The target is a VOC family protein from Campylobacterales, and the binder is a 65-residue minibinder made mostly of two helices. All the structures and outcomes below are computed; none has been measured.

Target sequence: MLKLRHIGIVVRNLSESILFYQDLFSLVINKQMIEEGKYVENLVGIKNASIHWAKLEAKDGTIIELLEYKNNEHKEKDNYTSNRLGCSHIAVSVKNIDETYKKLLSYNCKCNSEPLLSPDGKVKVMYAHDIDGTILEIVEEL
Starting binder sequence: KLTEEEKEKIYRMIDILRAILTIILEELKEVEEKGENEELKEFLEFLKEIVFAIFRFLIRLLRNN

Structure prediction before any mutation:
């Protein structure tokens, strides 16, 4: 039976991103590890890889994994829009999207809009970038 | 513009904030499981908000250089 295990996000600084995601989504740390060595190099296909990661857990058991590559240059800093081929985004339901929006603004994160009411009136939605440019879709069910 | 030394001090402050937050969240979990001591719960929630307010300011410093 297929199950989604987690979503992995590459970040510039693990400590920053842990606090950011805990602030926005009230996640708790499930596990943290440093993985390095020949097994990890072969697994990810990157020489000298040293990966510091944390798995953050929501109340429903959903896992967001944050990964910082310590020994390697990040490939690029892109200005991503959601229509870039190969681009992915993470959609999260929150209790109060207006509070989330205020927090995103306080971090100087790019928000494509304020929260917008859907035409059918059932949700408020916004697209934003996290502190490293990862695209987030944030939804409040009304 | 922040020097590299100043950035290192801010990262040390962020690590301290994470440690404090861990303690706050552990204590909040215990209070919620027992369902008692509403004053302690309110105090811990207040401290949590202070930690995040400081963190948001530190992140703006790091990312506006």
């Amino acid at each position: 039976m297929l199950k989604l295990r987690h979503i992995g996000i590459v970040v510039r600084n693990l400590s920053e991103s842990i606090l950011f995601y805990q602030d926005l989504f009230s996640l708790v740390i499930n596990k943290q590890m440093i993985e390095e060595g020949k097994y990890v190099e072969n697994l990810v296909g990157i020489k000298n890889a040293s990966i510091h990661w944390a798995k953050l857990e929501a109340k429903d058991g959903t896992i967001i994994e944050l990964l910082e590559y310590k020994n390697n240059e990040h490939k690029e800093k892109d200005n991503y829009t959601s229509n870039r081929l190969g681009c992915s985004h993470i959609a999260v339901s929150v209790k109060n999207i207006d509070e989330t929006y205020k927090k995103l603004l306080s971090y100087n994160c790019k928000c494509n809009s304020e929260p917008l009411l859907s035409p059918d009136g059932k949700v408020k939605v916004m697209y934003a970038h996290d502190i490293d440019g990862t695209i987030l879709e944030i939804v409040e069910e009304l | 513009k922040l020097t590299e030394e100043e950035k290192e001090k801010i990262y040390r402050m962020i690590d301290i904030l994470r440690a404090i937050l861990t303690i706050i969240l552990e204590e909040l979990k215990e209070v919620e499981e027992k369902g008692e001591n509403e004053e302690l719960k309110e105090f811990l929630e207040f401290l949590k908000e202070i930690v995040f307010a400081i963190f948001r300011f530190l992140i703006r410093l790091l990312r506006n250089n």

Both binder helices face the target helix that holds Ser15, Glu16, Ile18, Leu19 and Phe20, and they also reach nearby loops. On the binder's first helix, Tyr11 contacts target Asn13 and Glu16, Ile14 and Asp15 meet Ser15, and Arg18 lies over Ser15 and Leu19. On the second helix, Phe52 covers target Gln22 and Asp23, while Phe55 sits among Glu16, Leu19, Phe20 and Tyr107. Arg56 pairs with Asp23, Ile59 touches Glu16 and Tyr107, and Arg60 holds the backbone of Ser106. Near the end of the chain, Arg63 forms salt bridges with Glu16 and Asp132, and Asn64 hydrogen-bonds to Asn108.

The site is therefore mixed: a greasy patch around Leu19, ringed by polar and charged groups. At each step, one or two replacements are made on the incumbent, the best design so far. A variant becomes the new incumbent only if it is predicted to bind better. Try to guess each outcome before reading on.

The first step is Arg18Leu, in the middle of the first helix. Arg18 hydrogen-bonds to target Ser15 and Gln32 and lies against Ser15 and Leu19. The variant is more likely to bind, by the model, and becomes the incumbent. Leu18 gives up both hydrogen bonds but now touches Ile18 as well as Ser15 and Leu19. A likely reason is that an uncharged, greasy side chain suits these two greasy neighbors better than a charged one.

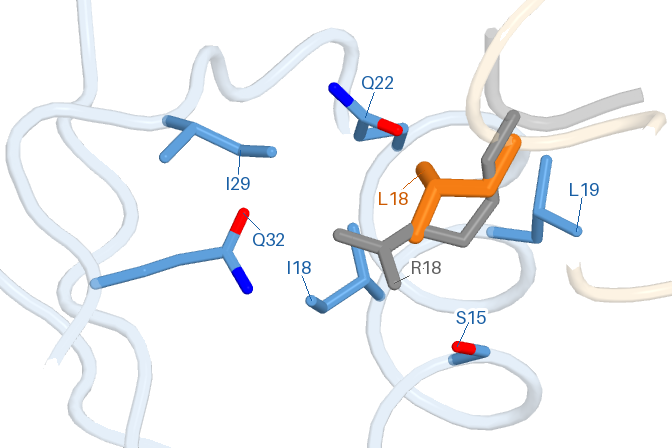
Arg18Leu, with the old side chain in gray, the new one in orange and target residues including Ser15, Ile18 and Leu19 in blue. The close-ups each come from a single predicted structure, whose polar contacts are dashed; the text follows the consensus of the predictions, so the two can differ.

The next step pairs Phe55Lys/Arg60Asn on the second helix. Phe55 rests against target Glu16, Leu19, Phe20 and Tyr107; Arg60 hydrogen-bonds to the backbone of Ser106 and lies against that residue. The pair is strongly disfavored by the calculation, so the incumbent stays. The model finds no reliable placement for this variant, which leaves no new contacts to read. Putting a charge where an aromatic ring met greasy residues may be part of the cause, but the pair alone cannot divide the blame.

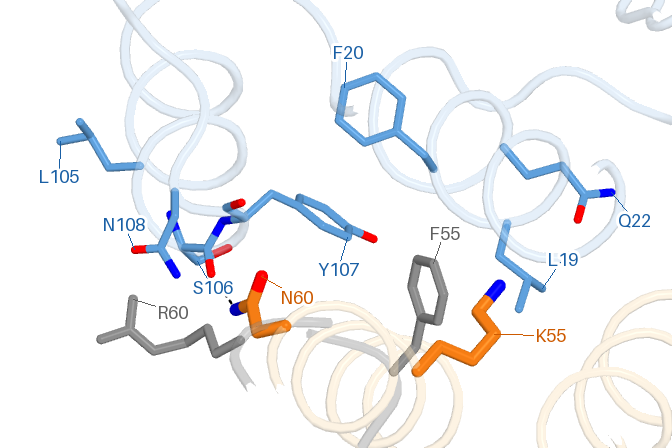
Phe55Lys/Arg60Asn, with target residues including Leu19, Phe20, Ser106 and Tyr107.

Now take Tyr11Arg/Arg56Glu, one replacement on each helix. In the incumbent, Tyr11 touches target Asn13. Arg56 forms a salt bridge with Asp23 and lies against Tyr107, though it also sits near the like-charged Lys103. Predicted binding is essentially unchanged, and the incumbent is kept. Arg11 makes only slight contact with Asn13 and Glu16, while Glu56 hydrogen-bonds to Ser106 and touches Tyr107. The new polar contact may offset the lost salt bridge, but with two replacements made together this stays a guess.

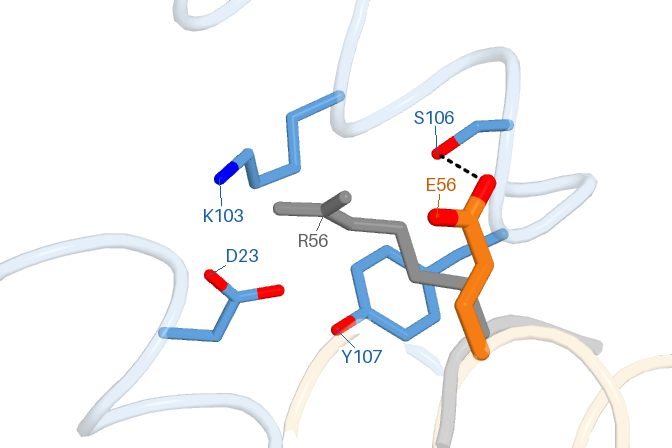
The Arg56Glu part of the step, with target Asp23, Lys103, Ser106 and Tyr107.

Leu18Val trims the side chain that touches target Ser15, Ile18 and Leu19. By the model, the shorter version is less likely to bind, and the incumbent stands. Val18 still reaches Ser15 and Leu19 but loses Ile18. Valine is as greasy in character as leucine but smaller, so the likely shortfall is in size.

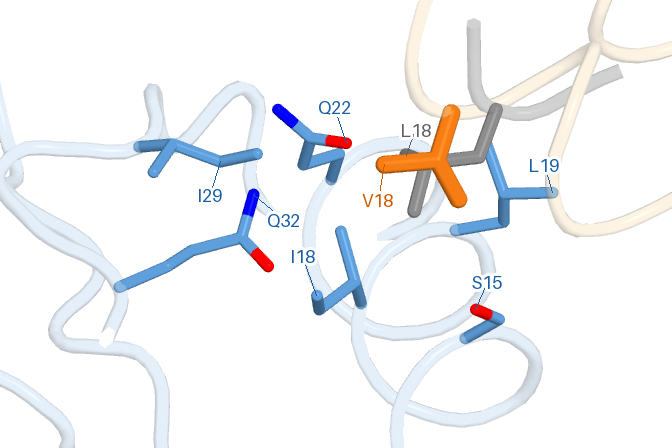
Leu18Val, with target residues including Ser15, Ile18 and Leu19.

Arg63Lys exchanges one positive side chain for another near the end of the second helix. Arg63 hydrogen-bonds to the backbone of target Tyr107 and Ile131 and lies against Ile131. The calculation sees no real difference, so the incumbent remains. Lys63 keeps the hydrogen bond to the backbone of Ile131 and gains contact with Asn108. The positive charge is retained, which may be why so little changes.

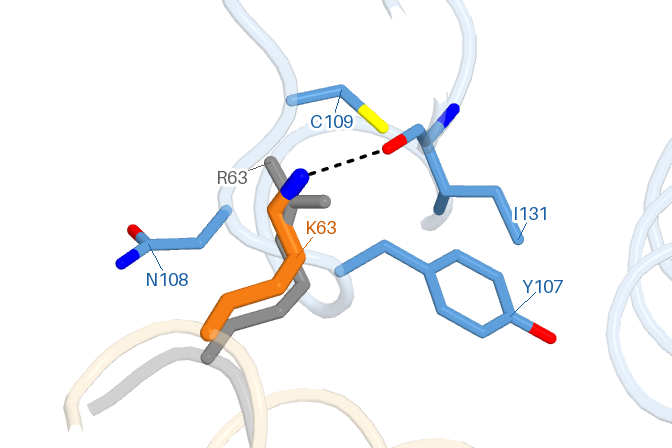
Arg63Lys, with target Tyr107, Asn108, Cys109 and Ile131.

Tyr11Gln/Arg63Met changes both ends of the interface. Tyr11 touches target Asn13, and Arg63 has the backbone hydrogen bonds and Ile131 contact just described. This pair also comes out about level with the incumbent, which is retained. Gln11 forms a hydrogen bond to Asn13, and Met63 keeps only its contact with Ile131. The polar gain at one end may balance the polar loss at the other, though the two are not separated.

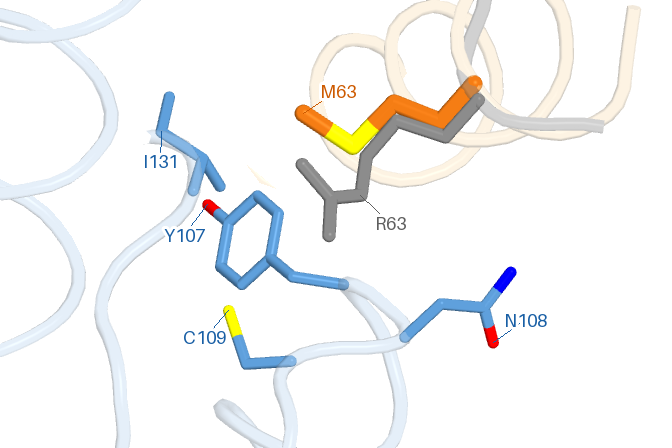
The Arg63Met part of the step, with target Tyr107, Asn108, Cys109 and Ile131.

Leu18Tyr/Phe52Arg puts a larger, partly polar side chain on the first helix and a charged one on the second. Leu18 touches target Ser15, Ile18 and Leu19; Phe52 covers Gln22 and Asp23. Predicted binding is weaker, and the incumbent holds. Tyr18 hydrogen-bonds to Gln32 and still meets Ile18 and Leu19, while Arg52 forms a salt bridge with Asp23. Elsewhere, Ile14 and Asp15 lose their contacts with Ser15. New polar contacts evidently do not make up the difference, but which replacement costs more is unknown.

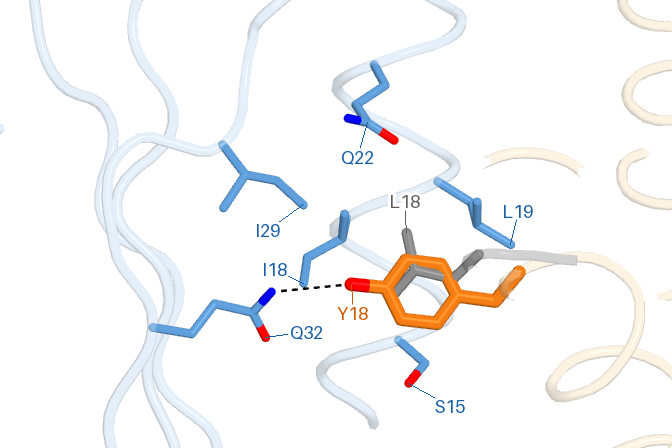
The Leu18Tyr part of the step, with target residues including Ile18, Leu19 and Gln32.

Glu8Lys/Leu21Ile works on the first helix alone. Glu8 has no steady contact with the target, whereas Leu21 touches Leu19 and Gln22. The pair is favored by the calculation and becomes the new incumbent. Lys8 still has no steady contact, and Ile21 keeps Leu19 but not Gln22. The listed contacts do not explain the gain, nor do they show which replacement brings it.

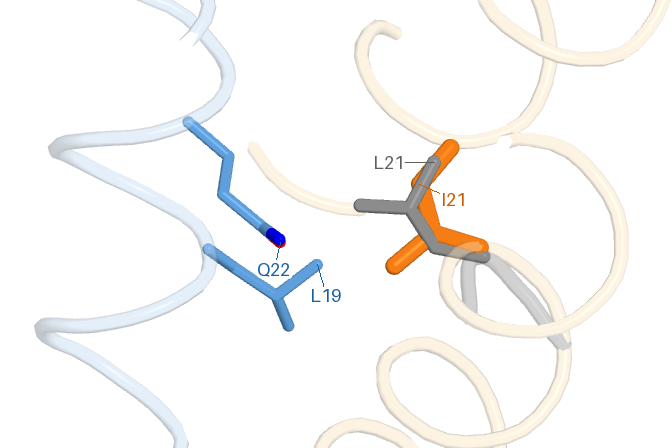
The Leu21Ile part of the step, with target Leu19 and Gln22.

Phe55Lys now stands alone. As before, Phe55 lies among target Glu16, Leu19, Phe20 and Tyr107. The variant is far less likely to bind, by the model, and the incumbent stays. Once more no dependable placement emerges. This single replacement is enough for a large predicted loss, so the earlier pair says little about Arg60Asn. A charged, non-aromatic chain is probably a poor substitute for the ring here.

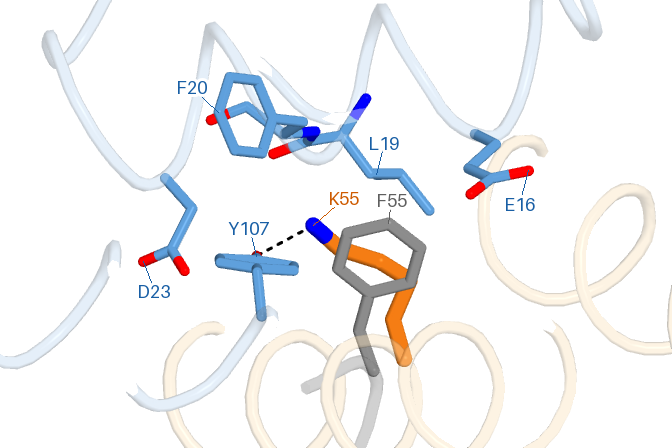
Phe55Lys, with target residues including Glu16, Leu19, Phe20 and Tyr107.

Phe55Met keeps position 55 greasy but removes the ring that meets the same four target residues. Predicted binding is much weaker, and the incumbent is unchanged. Met55 touches only Leu19, and Arg63 loses its salt bridge with Glu16, despite new hydrogen bonds from Arg63 to the backbone of Tyr107 and Asn108. Greasiness without an aromatic ring seems insufficient.

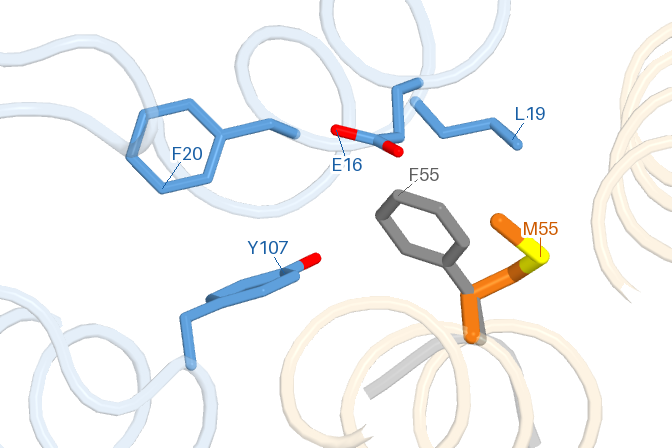
Phe55Met, with target Glu16, Leu19, Phe20 and Tyr107.

Leu18Lys/Leu25Tyr returns to the first helix. Leu18 contacts target Ser15, Ile18 and Leu19, and Leu25 only grazes Gln22. The calculation disfavors the pair, leaving the incumbent in place. Lys18 keeps all three contacts and adds a hydrogen bond to Gln32, and Tyr25 now rests on Gln22. More contacts do not mean better predicted binding here; a charge beside greasy residues may be the cost, although Leu25Tyr could contribute.

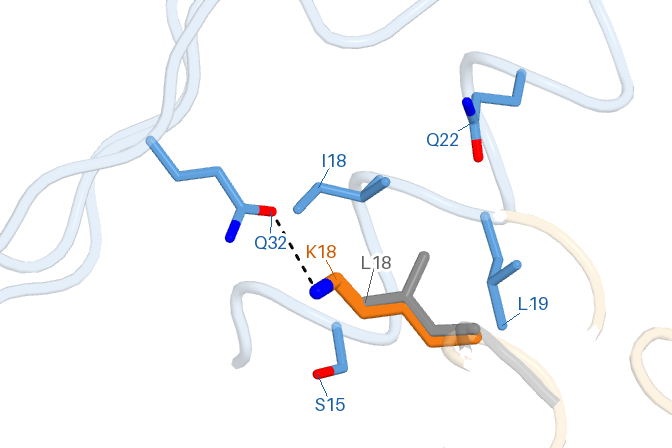
The Leu18Lys part of the step, with target residues including Ser15, Ile18, Leu19 and Gln32.

Phe55Leu offers position 55 another greasy side chain without a ring, in place of the phenylalanine that meets Glu16, Leu19, Phe20 and Tyr107. The variant is less likely to bind, by the model, though the drop is smaller than with methionine or lysine. The incumbent remains. Leu55 holds on to Leu19 and Tyr107 but misses Glu16 and Phe20, as might be expected of a smaller side chain.

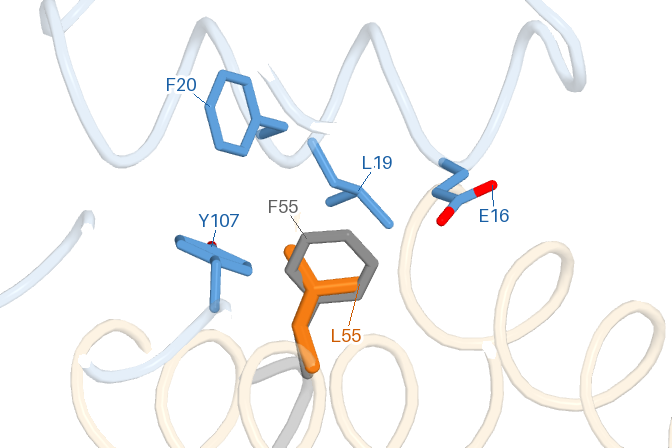
Phe55Leu, with target Glu16, Leu19, Phe20 and Tyr107.

Phe55His keeps an aromatic ring but makes it polar, replacing the same four contacts of Phe55. Predicted binding is stronger, and this variant becomes the incumbent. His55 hydrogen-bonds to the backbone of target Glu16 and still touches Glu16, Leu19 and Tyr107, giving up only Phe20. The likely advantage is a ring that can both cover greasy surface and satisfy a polar group.

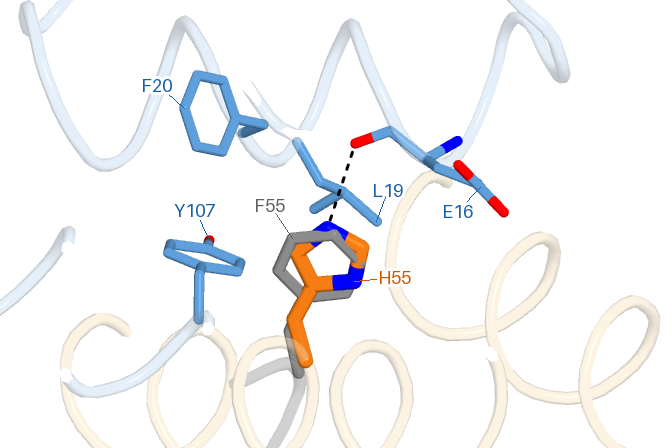
Phe55His, with target Glu16, Leu19, Phe20 and Tyr107.

Ile14Val/Leu62Tyr changes one residue on each helix. Ile14 touches target Ser15 and Glu16, while Leu62 only brushes Glu16. The pair is predicted to bind less well, and the incumbent stays. Val14 and Tyr62 keep much the same contacts as their predecessors, but Tyr11 loses its hydrogen bond to Glu16 and Arg63 its contact with Arg12. The smaller valine may fill less space, but the step cannot single it out.

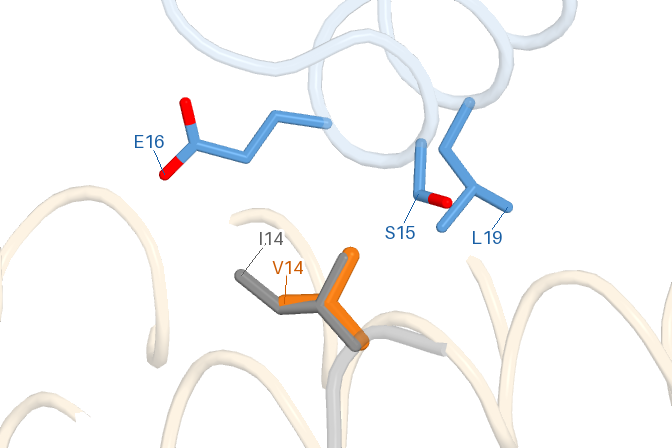
The Ile14Val part of the step, with target Ser15, Glu16 and Leu19.

Tyr11Leu/Arg56Gln removes polar character at one position and charge at another. Tyr11 contacts target Asn13 and Glu16, with a hydrogen bond to Glu16. Arg56 forms a salt bridge with Asp23 and touches Lys103, Ser106 and Tyr107. The pair is heavily disfavored by the calculation, so the incumbent holds. The model gives no trustworthy placement. Gln56 cannot form the salt bridge, and Leu11 cannot hydrogen-bond through its side chain; either loss may matter.

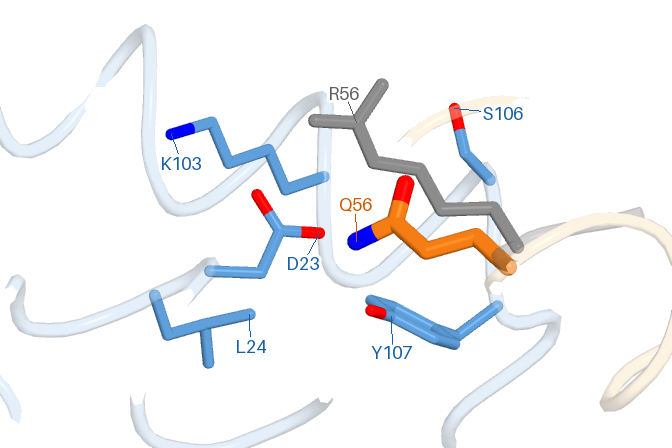
The Arg56Gln part of the step, laid onto the earlier design's pose, with target residues including Asp23, Lys103, Ser106 and Tyr107.

His55Phe/Arg56Met affects two neighbors on the second helix. His55 has its hydrogen bond to the backbone of target Glu16, and Arg56 its salt bridge with Asp23. By the model, the variant is far less likely to bind; the incumbent is kept. Phe55 regains Phe20 without the hydrogen bond, and Met56 touches only Ser106 and Tyr107. Tyr11 also loses Glu16. Both replacements remove polar interactions, a plausible cause, but their shares are unknown.

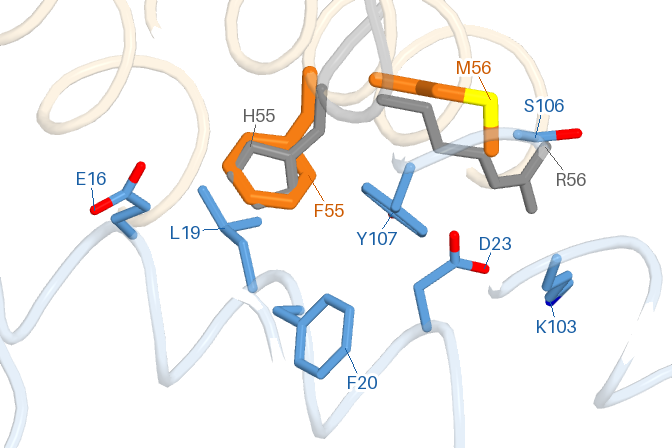
His55Phe/Arg56Met, with target residues including Glu16, Leu19, Asp23, Ser106 and Tyr107.

Arg56Phe tests position 56 by itself, replacing the arginine that pairs with target Asp23 and lies against Lys103, Ser106 and Tyr107. Predicted binding is far weaker, and the incumbent stands. No dependable placement is found. An uncharged ring cannot form a salt bridge with Asp23, which probably accounts for at least part of the loss.

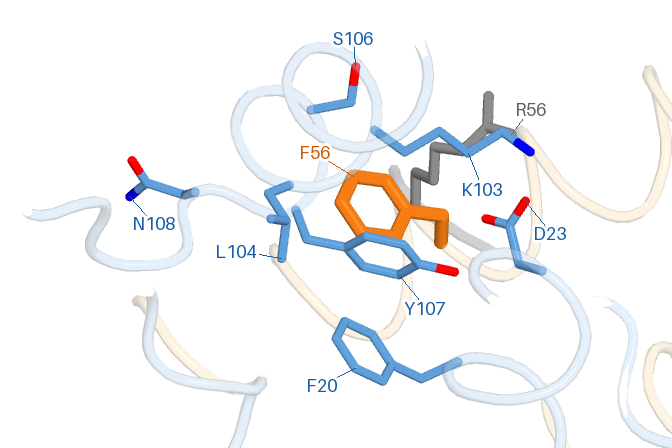
Arg56Phe, laid onto the earlier design's pose, with target residues including Asp23, Lys103, Ser106 and Tyr107.

The overall best is thus the design that came from Phe55His. It carries Glu8Lys, Arg18Leu, Leu21Ile and Phe55His, and its predicted binding is far stronger than that of the starting design.

Final binder sequence: KLTEEEKKKIYRMIDILLAIITIILEELKEVEEKGENEELKEFLEFLKEIVFAIHRFLIRLLRNN

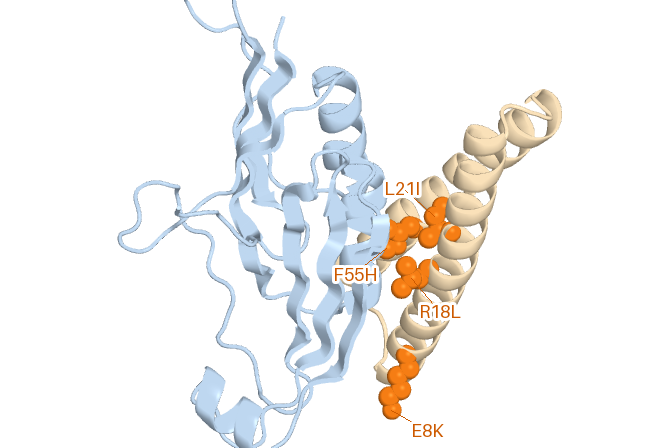
The whole final complex, with the target in pale blue, the binder in pale orange and the side chains that differ from the start as orange spheres.

What, then, does this target want from a binder? At position 18, facing target Ser15, Ile18 and Leu19, the predictions favor leucine. Arginine and valine do worse in direct comparisons, and the tyrosine and lysine variants also lose, though each came with a second replacement. The lesson is a greasy side chain of sufficient size, even at the price of a hydrogen bond.

Position 55 wants an aromatic ring, preferably one with polar character. Histidine is favored over phenylalanine, while leucine, methionine and lysine all fall below phenylalanine. Neither greasiness nor polarity alone is enough beside Glu16, Leu19 and Tyr107.

At position 56, arginine is the safest choice, facing the acidic Asp23. Phenylalanine alone brings a large predicted loss, and glutamine and methionine appear in pairs that lose heavily. Glutamate, tried with Tyr11Arg in an earlier incumbent, makes no real difference, so the salt bridge cannot be the whole story.

Other positions give softer guidance. Position 63 tolerates lysine, and methionine in a pair, without a clear change. Position 11 accepts arginine or glutamine in level pairs, but leucine appears in a badly losing one, so a polar side chain is the cautious choice. Isoleucine at 14 is worth keeping, though its replacement was never isolated. Phe52, Ile59, Arg60 and Asn64 also contact the target, but no step tests any of them alone.

Above all, the predictions favor matching each side chain to its surroundings: grease over Ile18 and Leu19, a polar ring near Glu16, and positive charge by Asp23. They warn against placing a charge in the greasy patch, shrinking the side chains that fill it, or judging a design by its number of contacts.